The chemical problem at this site on thioredoxin from Tritrichomonas foetus was that charged side chains sat beside a patch of alanine, proline and other nonpolar residues, so an antibody had to accommodate both. All structures and outcomes here came from computation, with no affinities measured.

Target: MNLDNFIDFNENKEKITEKIKSTNGLVVVDFMSPTCSDCRRLAAGLPSVVKAHPDVLFLAVDVSKVETARDDWDIQHIPDVRFYKGSAEHIATIVEGLANQVEEKIRELK

Starting Fv: VH: EVQLQQSGAEIVRSGASVKLSCAASGFDLSFVIMHWVKQRPEQGLEWIGWISSFFRMKAYAPKFQGKATMTADTSSNTAYLQLSRLTSEDTAVYFCNGFMEDLSGDEFDYWGQGTTLTVSS VL: DVLMTQTPLSLPVSLGDQASISCRSSQSVQGRFGLIYLEWYLQKPGQSPKLLIYKASDRYSGVPDRFSGSGSGTDFTLKISRVEAEDLGVYYCFQDFGIPFTFGGGTKLEIK

Predicted structure:
Amino acid sequence: MNLDNFIDFNENKEKITEKIKSTNGLVVVDFMSPTCSDCRRLAAGLPSVVKAHPDVLFLAVDVSKVETARDDWDIQHIPDVRFYKGSAEHIATIVEGLANQVEEKIRELK
Amino acid sequence: EVQLQQSGAEIVRSGASVKLSCAASGFDLSFVIMHWVKQRPEQGLEWIGWISSFFRMKAYAPKFQGKATMTADTSSNTAYLQLSRLTSEDTAVYFCNGFMEDLSGDEFDYWGQGTTLTVSS
Amino acid sequence: DVLMTQTPLSLPVSLGDQASISCRSSQSVQGRFGLIYLEWYLQKPGQSPKLLIYKASDRYSGVPDRFSGSGSGTDFTLKISRVEAEDLGVYYCFQDFGIPFTFGGGTKLEIK
Repeated sequence: MNLDNFIDFNENKEKITEKIKSTNGLVVVDFMSPTCSDCRRLAAGLPSVVKAHPDVLFLAVDVSKVETARDDWDIQHIPDVRFYKGSAEHIATIVEGLANQVEEKIRELK
Repeated sequence: EVQLQQSGAEIVRSGASVKLSCAASGFDLSFVIMHWVKQRPEQGLEWIGWISSFFRMKAYAPKFQGKATMTADTSSNTAYLQLSRLTSEDTAVYFCNGFMEDLSGDEFDYWGQGTTLTVSS
Repeated sequence: DVLMTQTPLSLPVSLGDQASISCRSSQSVQGRFGLIYLEWYLQKPGQSPKLLIYKASDRYSGVPDRFSGSGSGTDFTLKISRVEAEDLGVYYCFQDFGIPFTFGGGTKLEIK
């Protein structure tokens, strides 16, 4: 039903960075929008990944609702999935990928 | 058994609204991307939009902006399509379609049986 | 909008024949990393469409191997190596590369 490790986090860069730094463990940030076809494909598999990794925090950021996100994060293409662990600097990125690639990266980075 | 069960046929007067339902069983609606598709004999198949209750996101084909409203109720495991200000052009069969991928990347594609809507003058 | 053009509109066959259906998109439905946003559906009379092929060439679960899909970019083909009675109906190609997602006009596979 509701997964505690998945959060809509349509916030500015400062607040997203704060959330990353304050989280113990891996944080996965998904920059996407509802009108993006690649985002829909990722969205079809992402719920299963979230359920399989309850120890990973997932933040969803809708770039159509956070008008500054593309500039602040230098986003060229979506979905742009970024991986963080205790720092404001991402340790990996998957752009225009599918959920099984995200799941594989999580296993690698844990 | 995985199933999408759509509501029964409707006959509705021009100018009214209708709300069609698509009830999921054997899986959690929050794990799928739900599509709605319109079919008329002369026009073939038309995609209306998609909705995800998990992501609380939806997108419509431009043609259906303002005509269609998609919603989902996870507590009843049911998706809805509301059509407003009905005209004869809305007379059609409406399908729901659920799409998801598992952890291995295998795709799962489920279709409802369709609901026939007839708009009378 | 991405226009999907299917040919032929009607394809009369004898059982056991090979059938070939063409689908052409008005612009590429292939992503930057090679993923192809092209599906094939079969709709029998009075039924909903059923997925046959996704990603242009991948057979959906339970679909017999006499069905094969091929193509890239803008040109796609569905082949049936030996037509059986259960294969009769209307075939649609579908793109989910760009909103609005669009179907081809359909190809009716029917007995001569």

H: and L: mark the antibody's heavy and light chains, each numbered sequentially, and unprefixed residues belong to the target.

Trial 1 combined H:F31I, H:G105S and L:L35G. H:Phe31 had packed against Pro47, Ser48 and Lys51, H:Gly105 had grazed Asn100, and L:Leu35 had touched Leu98. The set was predicted to be severely damaging. Isoleucine only brushed the target, serine added nothing, glycine lost contact, and H:His35 and H:Phe99 left Arg40. Reduced packing probably contributed, though no single mutation could be blamed.

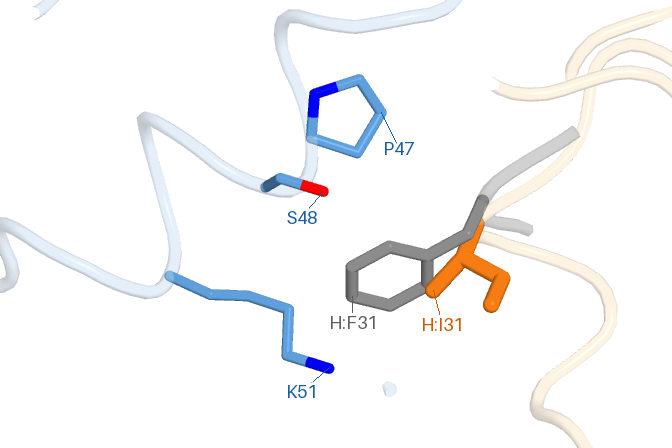
H:F31I beside Pro47, Ser48 and Lys51, with the old side chain gray, the new one orange and target residues blue. The close-ups each come from a single predicted structure, whose polar contacts are dashed; only those that persist from model to model count as bonds in the text.

Trial 2 introduced H:F99G, H:L103I and L:F101M. H:Phe99 had lain against Arg40, Arg41 and Ala44, H:Leu103 against Ser48, Val49, Ala52 and Glu103, and L:Phe101 against Ser37 and Arg40. This design ranked far lower than the start. Glycine made no lasting contact, isoleucine kept only Glu103, and methionine only Arg40. Aromatic rings can cover an arginine's flat guanidinium group, so removing them around Arg40 was a plausible cost.

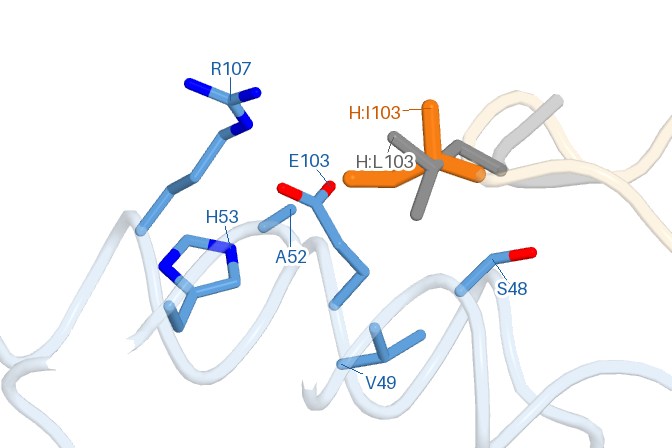
H:L103I and the target around Ser48, Val49, Ala52 and Glu103.

In trial 3 the mutations were H:F55L, L:R32Q and L:E39K. H:Phe55 had contacted Phe6, Ala43, Leu46 and Pro47. L:Arg32 had touched His77 and formed a salt bridge with Glu96, while L:Glu39 had paired with Arg41. The result was a predicted loss. Leucine retained only Ala43, glutamine hydrogen-bonded to His77, and lysine found no partner. Both salt bridges were gone, and putting a positive charge near Arg41 may have compounded that.

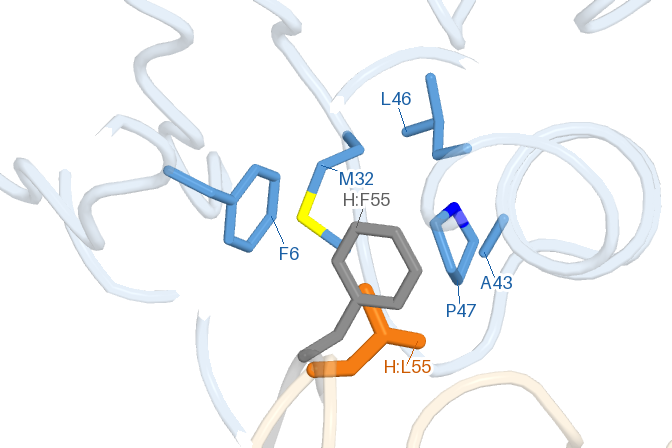
H:F55L among Phe6, Met32, Ala43, Leu46 and Pro47.

Trial 4 paired H:S30V with H:M100R. The serine had skimmed Met1 and Pro47, and the methionine Ala44 and Ser48. The pair was predicted to be tolerated, with no real change, and the start remained the current lead. Valine packed on Met1 and arginine only grazed Ala44, suggesting that both positions were peripheral.

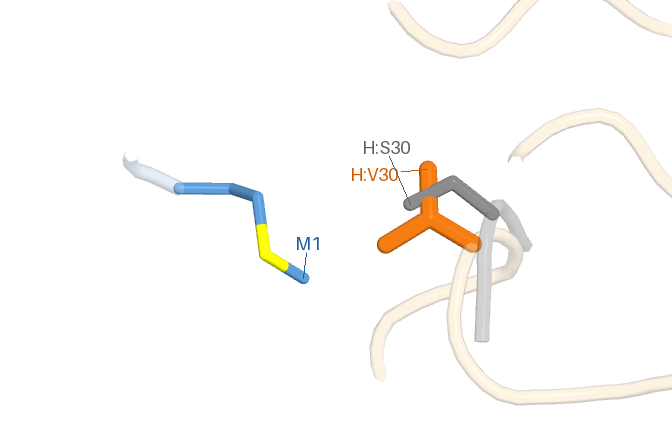
H:S30V next to Met1.

Trial 5 made one mutation, H:E101I, where glutamate had packed on Ala44 and shared a backbone-to-backbone hydrogen bond with it. This was predicted to be advantageous and became the current lead. Isoleucine preserved both interactions, while H:Phe55 gained Met32, H:Met57 gained Asp62, and H:Phe99 and L:Leu35 lost Arg41 and Leu98 respectively. The local contacts did not explain the gain, but a nonpolar side chain likely suited alanine better than a carboxylate, which is costly to strip of water.

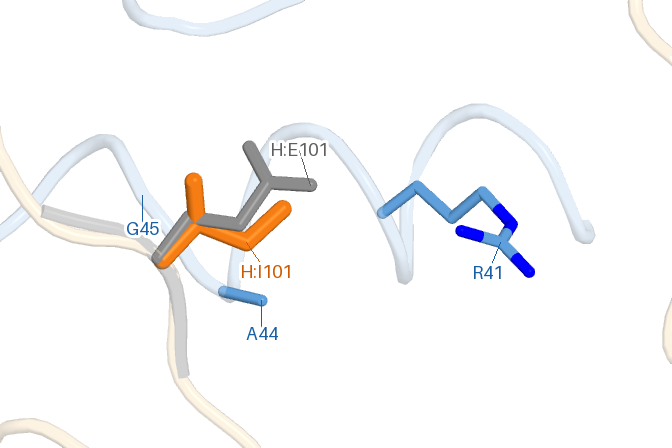
H:E101I with Arg41, Ala44 and Gly45.

Trial 6 brought L:G31A and L:F33S into CDR-L1. The glycine had made no consistent contact, and the phenylalanine had rested on Glu96. The variant ranked higher, and both mutations were carried forward. Alanine grazed Asp38 and serine grazed Glu96, but neighboring L:Arg32 gained a hydrogen bond to His77 and packing on Glu96. L:Leu35 also reached Arg41. Removing the ring may have let the loop settle against this polar surface, although alanine could also have contributed.

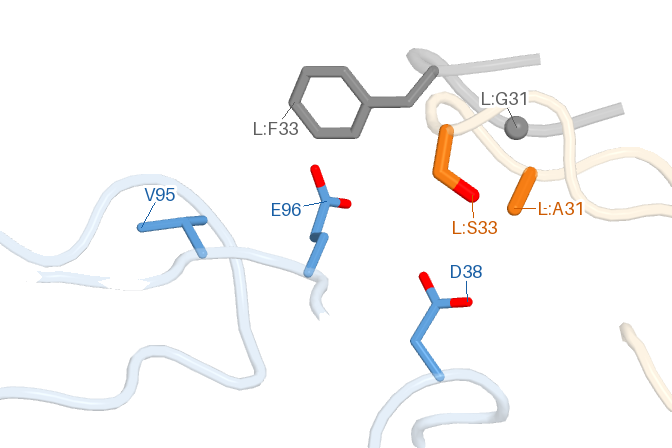
L:F33S and L:G31A near Asp38, Val95 and Glu96.

Trial 7 tested H:F31L with L:S33T. H:Phe31 by then touched Met1 as well as Pro47, Ser48 and Lys51, while L:Ser33 lay lightly against Glu96. Together the mutations were expected to hurt. Leucine held Met1 and Pro47 but gave up Ser48 and Lys51. Threonine packed on Glu96, and L:Arg32 lost its own packing there. As in trial 1, an aliphatic residue covered less helix than the ring had, a possible but unisolated cause.

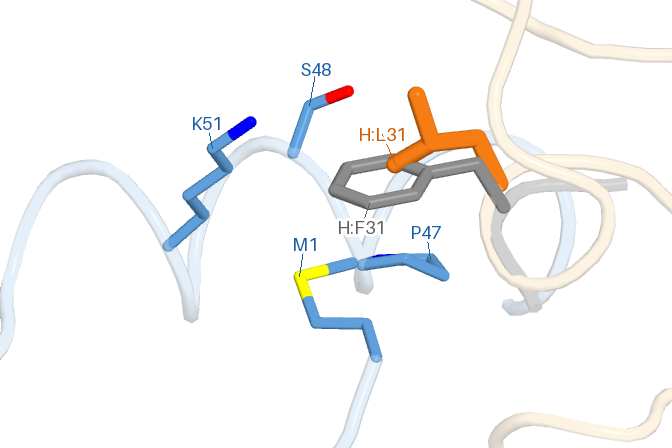
H:F31L alongside Met1, Pro47, Ser48 and Lys51.

Trial 8 applied H:W50Y and H:F54K. The tryptophan had packed on Pro34 and Arg40 and hydrogen-bonded to the Pro34 backbone. The phenylalanine had nestled among Leu3, Phe6, Pro47 and Val50. The design ranked lower than the current lead. Tyrosine kept just Arg40 and lysine just Leu3, despite new light-chain hydrogen bonds around Asp38. Lysine probably fitted the greasy patch poorly, and losing Pro34 may have added to the cost.

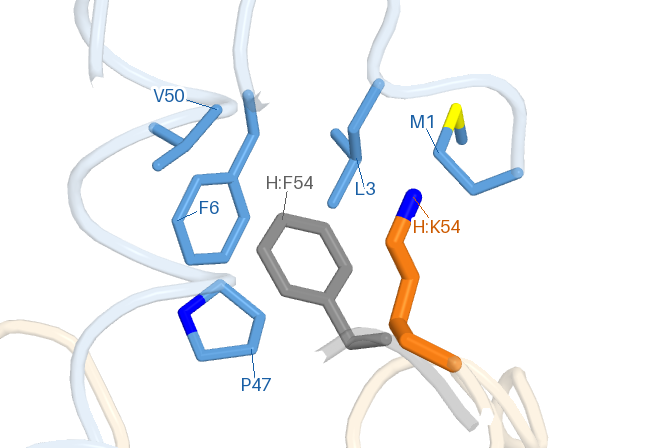
H:F54K by Met1, Leu3, Phe6, Pro47 and Val50.

Trial 9 combined H:D28L, H:I33F and H:F55L. H:Asp28 had touched Met1, H:Ile33 had packed on Arg40, Ala43 and Ala44, and H:Phe55 had spanned Phe6, Met32, Ala43, Leu46 and Pro47. A predicted gain followed, and all three entered the current lead. H:Leu28 scarcely reached Met1, H:Phe33 kept the isoleucine's partners, and H:Leu55 again held only Ala43. H:Phe54 gained Leu46, H:Ile101 gained Gly45, and L:Ser33 hydrogen-bonded to Asp38, while H:His35 and H:Phe99 left Arg40. The new ring may have taken over covering that arginine, but the credit could not be divided. H:F55L had also appeared in trial 3, so its effect evidently could be outweighed or altered by accompanying mutations.

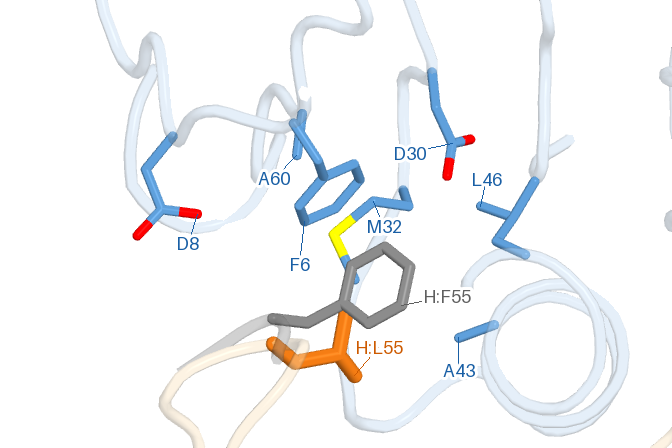
H:F55L with target residues including Phe6, Met32, Ala43 and Leu46.

Trial 10 was H:L28Y alone, replacing the leucine that skimmed Met1. The ranking stayed about level, so the leucine was retained. Tyrosine did pack on Met1, but contact with a chain terminus, which is often mobile, apparently offered little.

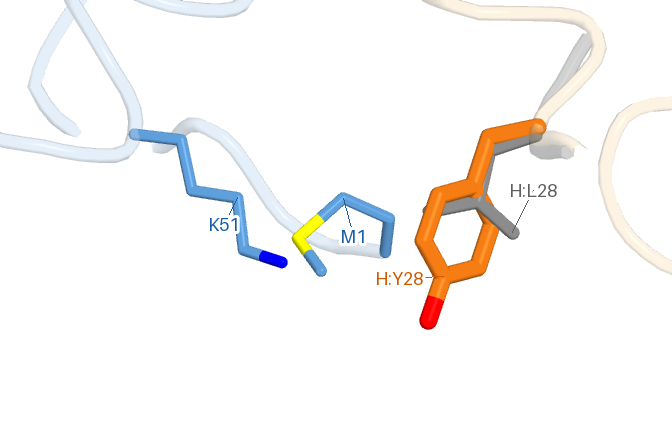
H:L28Y near Met1 and Lys51.

Trial 11 made H:F54M, at the ring touching Leu3, Phe6, Leu46, Pro47 and Val50. It was predicted to be damaging. Methionine kept every partner except Val50. Hydrophobicity alone therefore seemed insufficient, and a broad, rigid ring probably filled this patch better than either methionine or lysine.

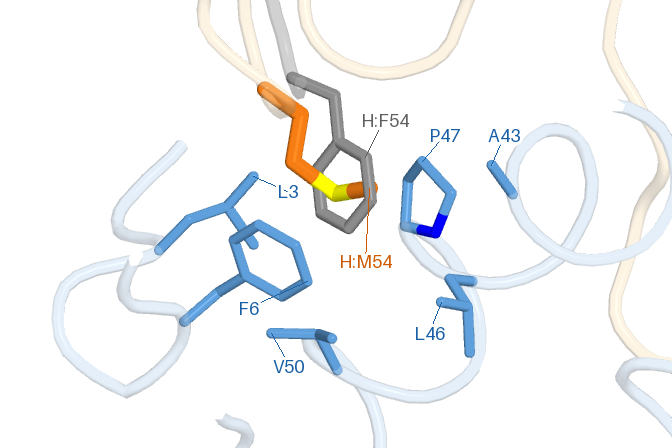
H:F54M amid Leu3, Phe6, Ala43, Leu46, Pro47 and Val50.

Trial 12 grouped H:R56K, H:L103N and L:F97D. H:Arg56 by now only grazed Phe6 and Asp8, and H:Leu103 packed on Ser48, Val49, Ala52 and Glu103. L:Phe97 touched Ser37 and hydrogen-bonded through its backbone to Arg40. The combination was predicted to be neutral and was not kept. Lysine remained marginal, asparagine merely brushed Ser48 and Glu103, and aspartate preserved the backbone bond while hydrogen-bonding to Ser37. Either the leucine's packing was dispensable or the new bond offset its loss.

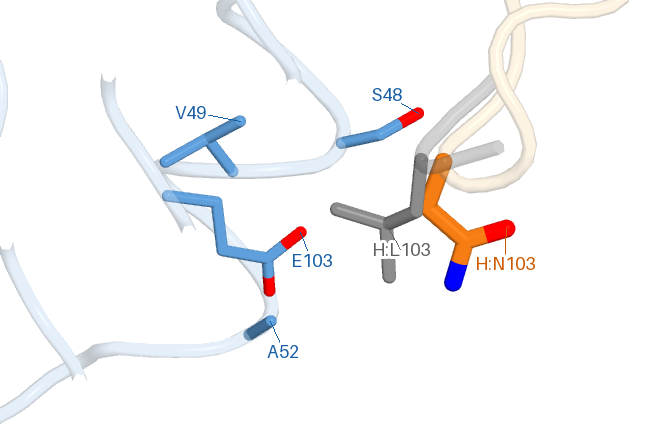
H:L103N facing Ser48, Val49, Ala52 and Glu103.

Trial 13 tried L:Y54E, at a framework tyrosine on the fringe of Arg41. No appreciable gain or loss was predicted, leaving the current lead in place. Glutamate stayed equally marginal and formed no salt bridge, so opposite charge in the vicinity was apparently not enough.

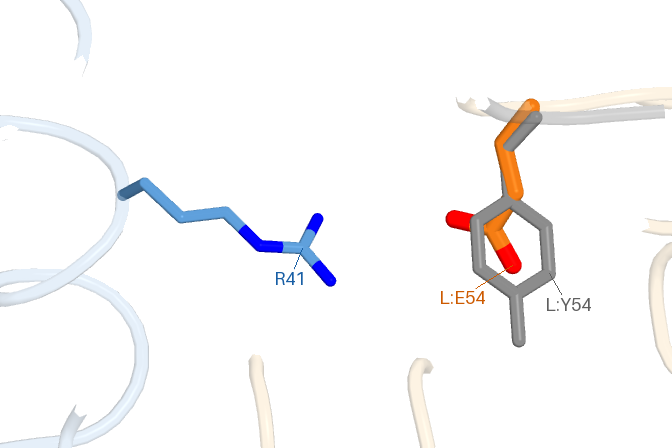
L:Y54E beside Arg41.

Trial 14 made H:L103M, where leucine lay on Ser48, Val49, Ala52 and Glu103. This was predicted to be tolerated, without advantage. Methionine reproduced those contacts, suggesting that it was an equivalent fit.

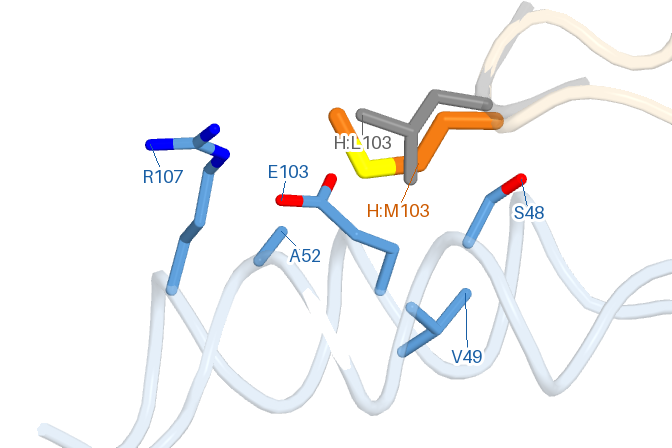
H:L103M with Ser48, Val49, Ala52, Glu103 and Arg107.

The best design overall came from trial 9 and carried H:D28L, H:I33F, H:F55L, H:E101I, L:G31A and L:F33S. It ranked far higher than the start, and its interface was confidently predicted.

Final Fv: VH: EVQLQQSGAEIVRSGASVKLSCAASGFLLSFVFMHWVKQRPEQGLEWIGWISSFLRMKAYAPKFQGKATMTADTSSNTAYLQLSRLTSEDTAVYFCNGFMIDLSGDEFDYWGQGTTLTVSS VL: DVLMTQTPLSLPVSLGDQASISCRSSQSVQARSGLIYLEWYLQKPGQSPKLLIYKASDRYSGVPDRFSGSGSGTDFTLKISRVEAEDLGVYYCFQDFGIPFTFGGGTKLEIK

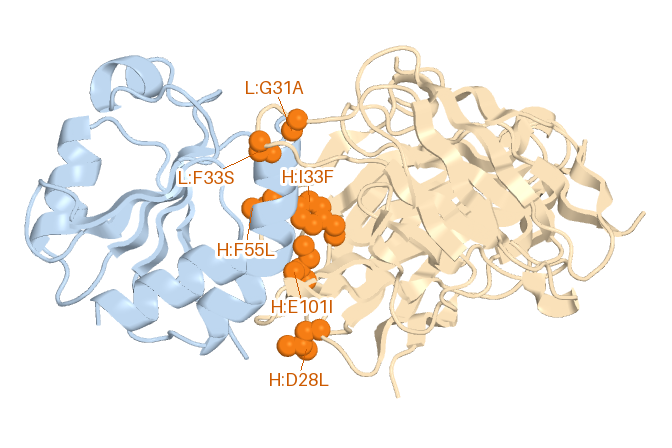
The final complex, with the target pale blue, the antibody pale orange and side chains that differ from the start as orange spheres.

Overall, the predictions favored nonpolar heavy-chain packing bordered by polar contacts. The clearest preferences, each tested alone, were H:Phe54 in the patch around Phe6 and Pro47, and H:Ile101 rather than glutamate against Ala44. Combined mutations gave weaker support for H:Phe31 over Pro47 to Lys51, aromatic cover of Arg40 by H:Phe33, H:Trp50 and L:Phe101, and H:Phe99 by Ala44. On the polar side, the favored design had a small L:Ser33 at Asp38, L:Arg32 paired with Glu96, and H:Glu107 paired with Arg41. H:Leu28 and H:Leu103 left room for variation, and extra packing on Met1 brought no predicted benefit. The changes to avoid were swapping H:Phe54 for a flexible side chain and, less certainly, shrinking the rings at H:Phe31 or H:Phe99 or sacrificing salt bridges to Arg41 and Glu96.